# Refining a minibinder against an archaeal methyltransferase domain

The surface this binder covers is a stretch of beta strands flanked by helices, on an archaeal methyltransferase domain-containing protein. The 71-residue minibinder slots a strand between two target strands and rests its first two helices on either side.

Target: MFPSDPLQAPLWAVLASLTHARRIMEVGCGHGYTAAVMASAAGPDCCVDTIQEDPDHASLAEQSFEQRGLSARIRVLRGRGQNVLPRLKSRYDIVFPDGDWREYPGYIPYLRRLTRPGSIVVTANLNPLFGGWGGRLPGKQAIQTYLTRLARDPHFRTYVVPGEWH

Starting binder: MLLLSREEAVELIEAYVEAGEEVAVLEYIESGDPEKIRRVARDIGLANRVAFPPGASEATRRIIRELRRRR

Predicted structure:
Amino acid sequence: MFPSDPLQAPLWAVLASLTHARRIMEVGCGHGYTAAVMASAAGPDCCVDTIQEDPDHASLAEQSFEQRGLSARIRVLRGRGQNVLPRLKSRYDIVFPDGDWREYPGYIPYLRRLTRPGSIVVTANLNPLFGGWGGRLPGKQAIQTYLTRLARDPHFRTYVVPGEWH
Amino acid sequence: MLLLSREEAVELIEAYVEAGEEVAVLEYIESGDPEKIRRVARDIGLANRVAFPPGASEATRRIIRELRRRR
């Protein structure tokens, strides 16, 4: 489904492909699926750095990347996003927070240094089933604070991409 | 994908987040190549899928309707 129909592909995979991204930063590796898809969609010149706090999940992700032949192109950065991002020296074509919404406001101070003209900061996977919201939980407030502060920031030009409604 | 003023973007974001409906937000850093982001908007075609969140205010609904007309 995902790779066979661009209209059904996740936004972050489409972005990686269409922008010909060479450097991608993902905050929240999970089990590595997103990083692998982005690296594949962008092409062989793309490298992905992905942050994973849990050492067991990080090891499983690295094993998956090796089995898929992606180890040279996907680097797992171990630690919490707020501790890893300040130490990074690279600039990225795409920055994609993809984890706990409550942490996103803390990433704001680093976004300008981690990006350059033509870069895109992507916020996606805002589906209630996959995000940290639960009605009135702090994750919902945190994601709204994060998004609205970025939308008001003159450094960025904001594009809103609605999902499907049923 | 629609070009919004900052206040329009904030209002739309607040409406979608409050309703709990799926949305994505792209923060583009201006460059000398505006075609990069326009190519994404064209190929995704996502602006045609805009629906009103259930709790959207009349002001928000008006903004969405106007943005749809500008395409």
């Amino acid at each position: 489904m995902f790779p066979s129909d661009p209209l059904q592909a996740p936004l972050w995979a489409v972005l990686a492909s269409l922008t010909h991204a060479r450097r991608i930063m993902e905050v929240g590796c999970g089990h590595g699926y997103t990083a692998a898809v982005m690296a594949s969609a962008a092409g062989p010149d793309c490298c992905v750095d992905t942050i994973q706090e849990d050492p067991d999940h990080a090891s499983l992700a690295e094993q998956s990347f090796e089995q898929r032949g992606l180890s040279a192109r996907i680097r797992v950065l171990r630690g919490r996003g707020q501790n890893v991002l300040p130490r990074l020296k690279s600039r990225y074509d795409i920055v994609f927070p993809d984890g706990d919404w409550r942490e996103y406001p803390g990433y704001i101070p680093y976004l300008r240094r981690l990006t350059r003209p033509g870069s895109i900061v992507v916020t996606a996977n805002l589906n209630p089933l996959f995000g940290g919201w639960g009605g009135r939980l702090p994750g919902k407030q945190a994601i709204q604070t994060y998004l609205t502060r970025l939308a008001r920031d003159p450094h960025f030009r904001t594009y809103v991409v609605p999902g499907e409604w049923h | 994908m629609l070009l919004l003023s900052r206040e329009e973007a904030v209002e739309l974001i607040e409406a979608y987040v409050e309703a709990g409906e799926e949305v994505a937000v792209l923060e583009y850093i201006e460059s000398g190549d505006p075609e990069k982001i326009r190519r994404v908007a064209r190929d995704i075609g996502l602006a045609n899928r805009v629906a009103f969140p259930p709790g959207a205010s009349e002001a928000t609904r008006r903004i969405i309707r106007e943005l749809r007309r500008r395409r």

All structures and binding effects here are computed, and none has been measured. Each step makes one or more swaps in the current lead, the best design so far, and is compared with it.

## Step 1: V25F

Binder V25, in the strand, pairs its backbone with target T123 and rests against target L147. Put simply, V25F is predicted to make this binder stick far less tightly. The variant cannot be placed reliably on the target, perhaps because a phenyl ring is too bulky for valine's space. V25 stays.

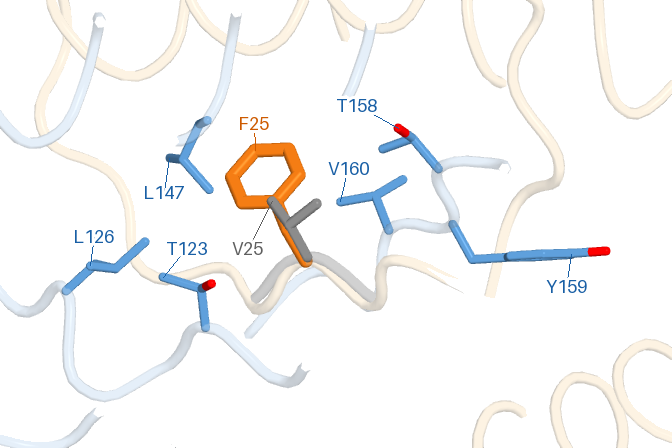
V25F near target T123, L126 and L147, with the old side chain gray, the new one orange and target residues blue. Throughout, dashed lines are the polar contacts of just the one model drawn; some don't hold up in repeat predictions, and the text doesn't count them.

## Step 2: R6Q/L26F

R6, in the first helix, hydrogen-bonds to the target backbone at A151, D153, P154 and F156. Strand residue L26 sits among target L15, I120, V122 and V161. For predicted binding, R6Q/L26F is about neutral, and neither swap is kept.

Q6 loses those hydrogen bonds, while F26 retains leucine's neighbors and adds target L11 and Y159. A loss and a gain may cancel, or both swaps may matter little.

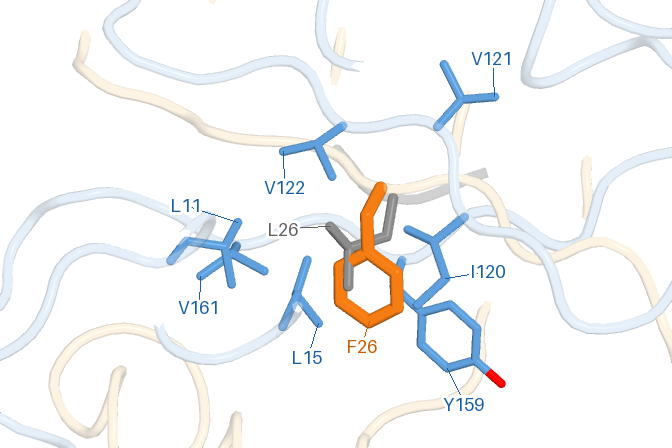
L26F among target L11, L15, I120, V122, Y159 and V161.

## Step 3: R6Q/A9E/E22T

Besides R6 and its backbone bonds, this step changes A9, a helix residue against target T158, and E22, a loop residue that touches target N127 and pairs with G163. After R6Q/A9E/E22T, the binder is expected to bind more loosely, so the current lead stands.

Q6 engages only target R152, and E9 and T22 merely graze the surface. Contacts thin at each site, leaving no single swap to blame.

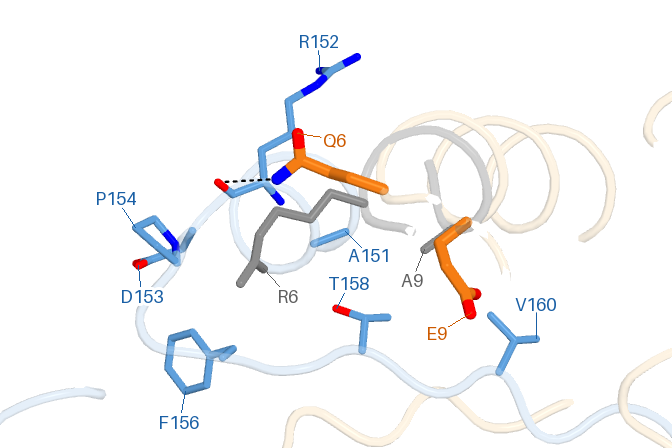
R6Q and A9E beside target R152, P154, F156, T158 and V160.

## Step 4: E21M

E21 lies in the loop before the binder's strand, against target W165. Relative to the current lead, E21M is predicted to be strongly detrimental, and it is dropped. No dependable bound arrangement emerges. Methionine might seem a good partner for tryptophan, and the contacts do not explain the result.

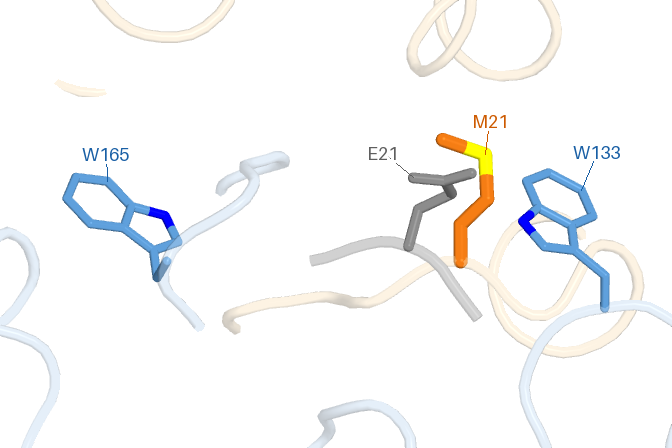
E21M near target W133 and W165.

## Step 5: I29V

I29 ends the binder's strand, pairing with target G118 and S119 and touching T115, R116, P117, H155 and F156. Put simply, I29V makes this binder stick more tightly in the prediction, and the variant becomes the current lead.

Valine keeps the backbone pairing and every neighbor except target T115, while binder I44 gains contact with target V161. Both side chains are beta-branched and suit a strand, but the shorter one may fit this corner with less strain.

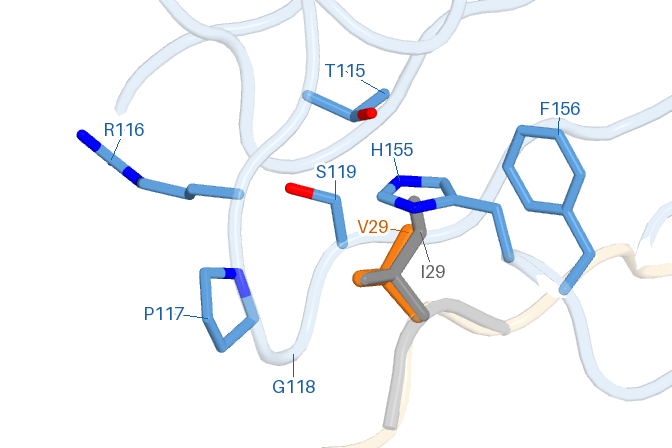
I29V among target T115, R116, P117, S119, H155 and F156.

## Step 6: E30A

E30, just past the strand, forms a salt bridge with target R157. For computed binding, E30A is roughly neutral, so E30 stays. Alanine gives up the bridge and only brushes target P117, G118 and H155. The charge pair seems to be worth little, as is common where water competes for both partners.

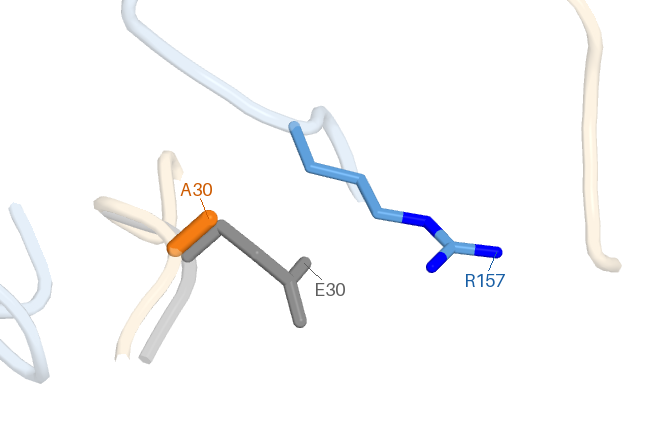
E30A beside target R157.

## Step 7: E7Y/V10M/G20F

In the first helix, E7 has no lasting target contact and V10 lies against target T148 and R152. Loop residue G20 skims target W133. After E7Y/V10M/G20F, the binder is predicted to bind much more loosely, and the swaps are discarded.

It docks differently, with M10 at target L18 and neither new ring finding a steady partner. Extra bulk or the loss of a flexible glycine could be responsible.

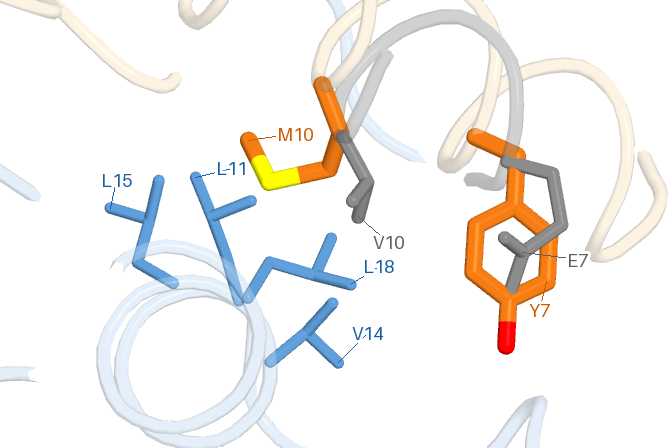
V10M and E7Y with target L11, V14, L15 and L18, the earlier binder overlaid on the variant.

## Step 8: E27V/V29H

Strand residue E27 pairs with target V121, lies against L150 and F156, and hydrogen-bonds to T158. V29 occupies the corner by target P117 and F156. Relative to the current lead, E27V/V29H is expected to be highly detrimental, and neither swap is kept.

V27 loses the bond to target T158, while H29 loses pairing with target G118 and contact with H155 and F156. Either change could loosen this end of the strand.

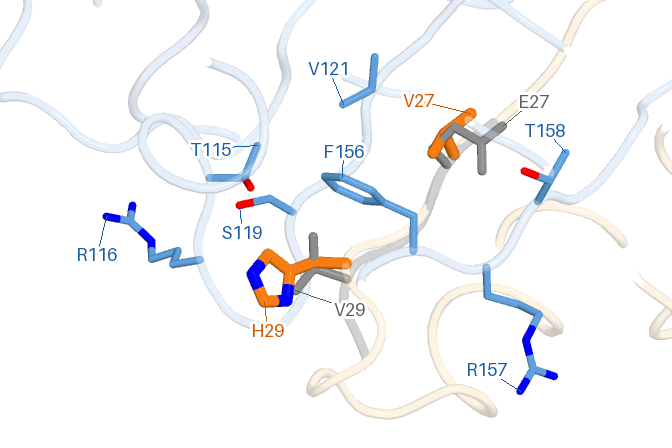
V29H and E27V near target T115, R116, S119, V121, F156 and T158.

## Step 9: E22F/L26E

In the current lead, E22 pairs its backbone with target G163, and L26 fills the hydrophobic pocket around target I120 and V122. Put simply, E22F/L26E weakens the modelled grip on the target, and it is set aside.

The binder shifts: E26 takes over E27's contacts with target V121, L150, F156 and T158, and F22 settles by target W101, I143 and L147. The strand appears to slip by one residue, possibly to keep a charge out of the pocket.

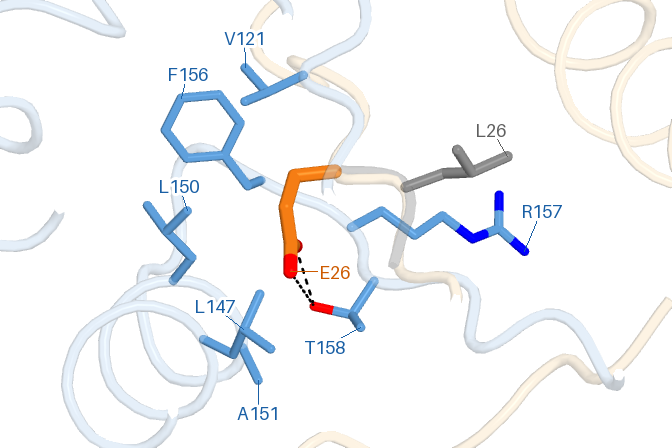
L26E with target V121, L150, F156 and T158.

## Step 10: R6H/E22T/D43G

R6 bonds to the target backbone around P154, E22 pairs with target G163, and D43, in the second helix, lightly contacts target L18. For predicted binding, R6H/E22T/D43G is severely detrimental, so the current lead is unchanged.

The variant has no trustworthy placement. Histidine lacks arginine's reach and glycine tends to destabilize helices, but the effects cannot be separated.

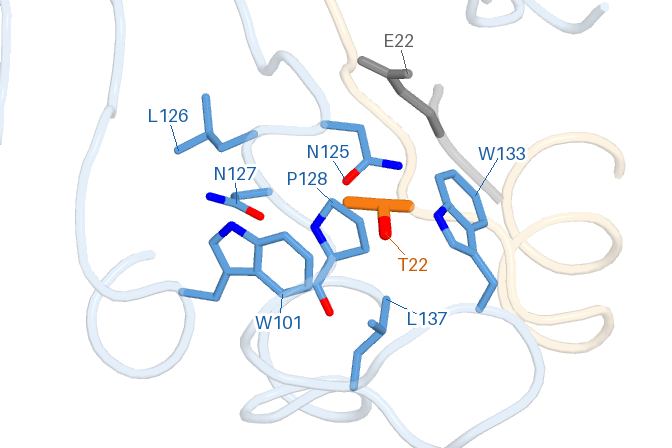
E22T near target N125, L126, N127 and P128, the variant overlaid on the earlier design.

## Step 11: R6Y/V17E/R49I

Along with R6 and its backbone bonds, this step alters V17, against target K140 and Q144, and R49, in the second helix against target L7. After R6Y/V17E/R49I, the binder is expected to bind far more loosely, and none of the swaps is retained.

Its position on the target is too uncertain to read. Tyrosine cannot reproduce arginine's fan of hydrogen bond donors, though the other swaps may matter as much.

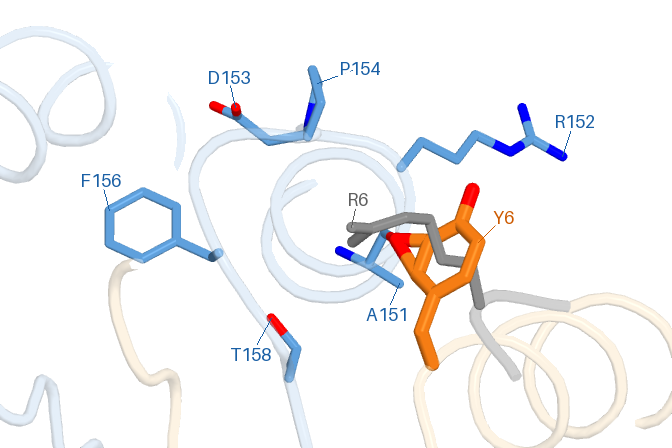
R6Y beside target A151, R152, D153, P154 and F156.

## Step 12: E27I

E27 lies against target L150 and F156 and hydrogen-bonds to T158. Relative to the current lead, E27I is predicted to be detrimental, so E27 stays.

Isoleucine keeps the backbone pairing and the hydrophobic neighbors, and adds packing against target V121, but cannot bond to T158. This lone swap suggests that the site prefers a polar tip to more hydrophobic surface.

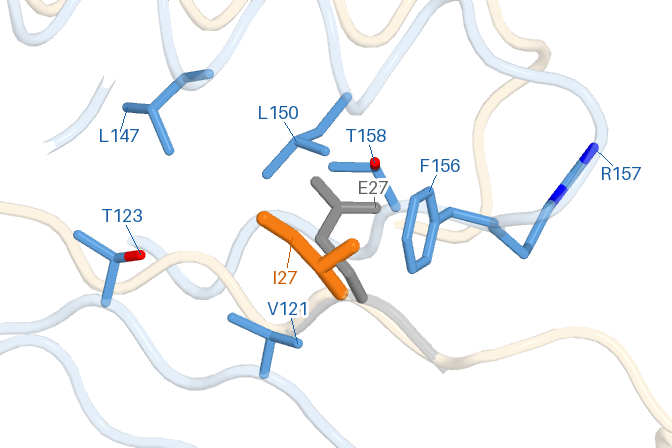
E27I among target V121, L150, F156 and T158.

## Step 13: E27Q/V29I

E27 bonds to target T158, while V29 touches target P117, H155 and F156. Put simply, E27Q/V29I is computed to make this binder stick less tightly, and it is not adopted.

Q27 preserves the bond to target T158 and adds one to the backbone of L147. I29 regains target T115 but loses H155. Since V29I undoes the gain of step 5, it may account for the decline without any harm from glutamine.

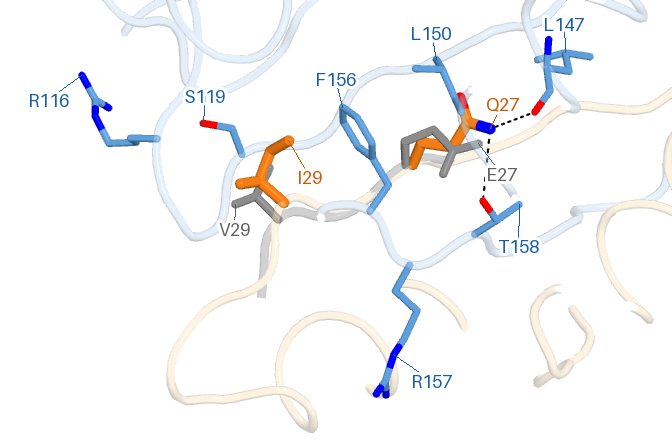
E27Q and V29I near target R116, S119, L147, F156 and T158.

## Step 14: Y16P/V17T

Late in the first helix, Y16 touches target P162, and V17 touches target K140 and Q144. For modelled binding, Y16P/V17T is detrimental, and both swaps are dropped.

The binder moves, bringing P16 to target L129 and F130, with T17 just reaching F130. Proline lacks the backbone NH that a helix needs, so distortion is a plausible cause.

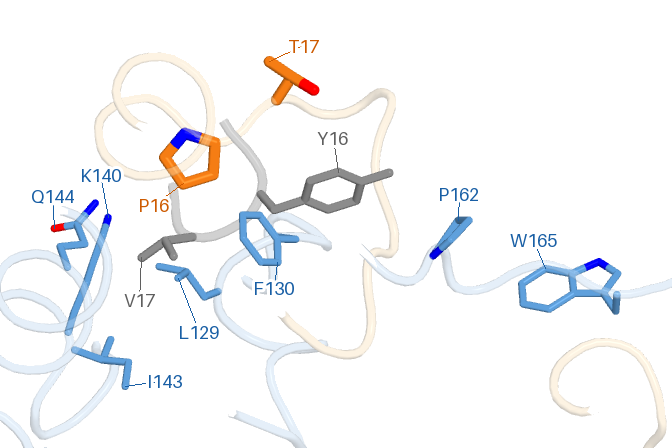
Y16P and V17T with target L129, F130, K140, Q144 and P162.

## Step 15: E22D/E27N

E22 pairs with target G163 ahead of the binder's strand, and E27 bonds to target T158 from within it. After E22D/E27N, the binder is predicted to bind tighter, and this variant becomes the current lead.

D22 keeps its backbone bond and nestles against target N127 and G163. N27 still bonds to target T158 and touches L150 and F156. Asparagine may supply the polar tip without the cost of partly burying a charge, although the credit belongs to the pair.

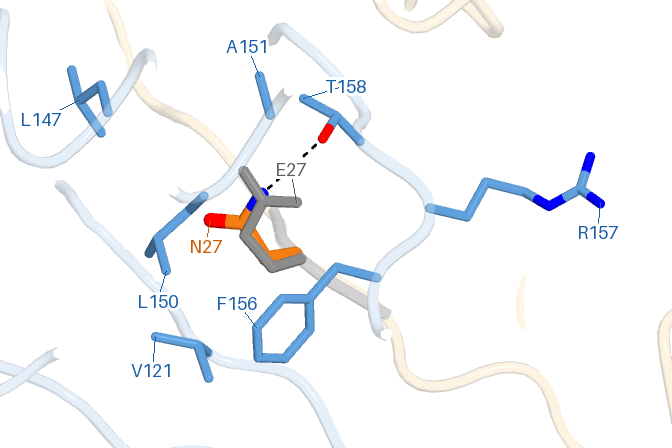
E27N among target V121, L150, F156 and T158.

## Step 16: L26R

L26 sits among target L15, I120, V122 and V161. Relative to the current lead, L26R is expected to be very detrimental, so leucine stays.

Arginine holds the backbone pairing with target Y159 but loses L15 and V161. Together with the results for phenylalanine and glutamate, this suggests a pocket that accepts hydrophobic side chains and resists either charge.

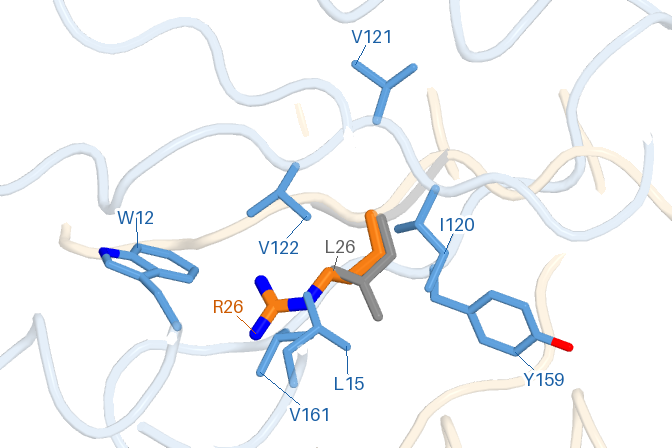
L26R among target L15, I120, V122, Y159 and V161.

## Step 17: A24M/Y28V/K36E

In the strand, A24 touches target A124, and Y28 touches target G118 and Y159. K36, in the second helix, grazes target T19 and G118. Put simply, A24M/Y28V/K36E makes this binder stick more tightly in the model, and it becomes the current lead.

The binder resettles with M24 reaching target L11, W12 and V122, and V28 adding target I120 and R157. E36 remains peripheral. Methionine plausibly fills hydrophobic space that alanine left empty, but no variant isolates its contribution.

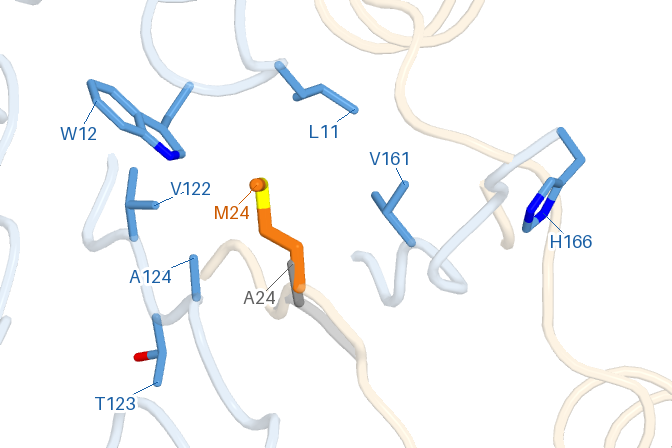
A24M among target L11, W12, V122, A124 and V161.

## The resulting design

The best design overall comes from step 17 and carries E22D/A24M/E27N/Y28V/I29V/K36E. Its interface is modelled with confidence, and its predicted binding is far better than that of the starting binder.

Final binder: MLLLSREEAVELIEAYVEAGEDVMVLNVVESGDPEEIRRVARDIGLANRVAFPPGASEATRRIIRELRRRR

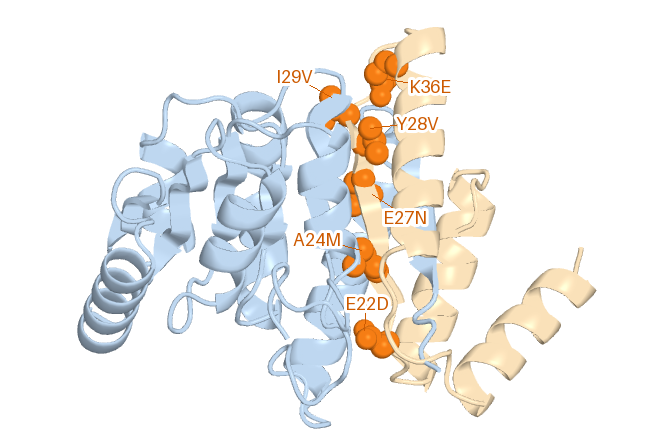
The whole final complex, with the target pale blue, the binder pale orange and side chains that differ from the start as orange spheres.

## What this target wants

The predictions favor a binder strand, at positions 24 to 29, whose backbone pairs with target G118 to T123 on one side and R157 to V161 on the other. One face suits hydrophobic side chains: leucine or phenylalanine at 26, flanked by M24 and V28, which were tested only together with K36E. The opposite face suits compact valines at 25 and 29, and a polar residue at 27 that can bond to target T158. The best design uses N27, alongside D22 in the preceding loop.

The binder's first helix adds contacts along the target helix from K140 to R152, with R6 bonding to the backbone just beyond it. Arginine is the safer choice there, although glutamine is tolerated alongside L26F. The salt bridge from binder E30 appears optional.

The predictions argue against a charge at binder position 26, a bulky ring at 25, a purely hydrophobic residue at 27 and methionine at 21. On weaker evidence from combined swaps, they also discourage histidine at 29 and proline or glycine substitutions within the helices.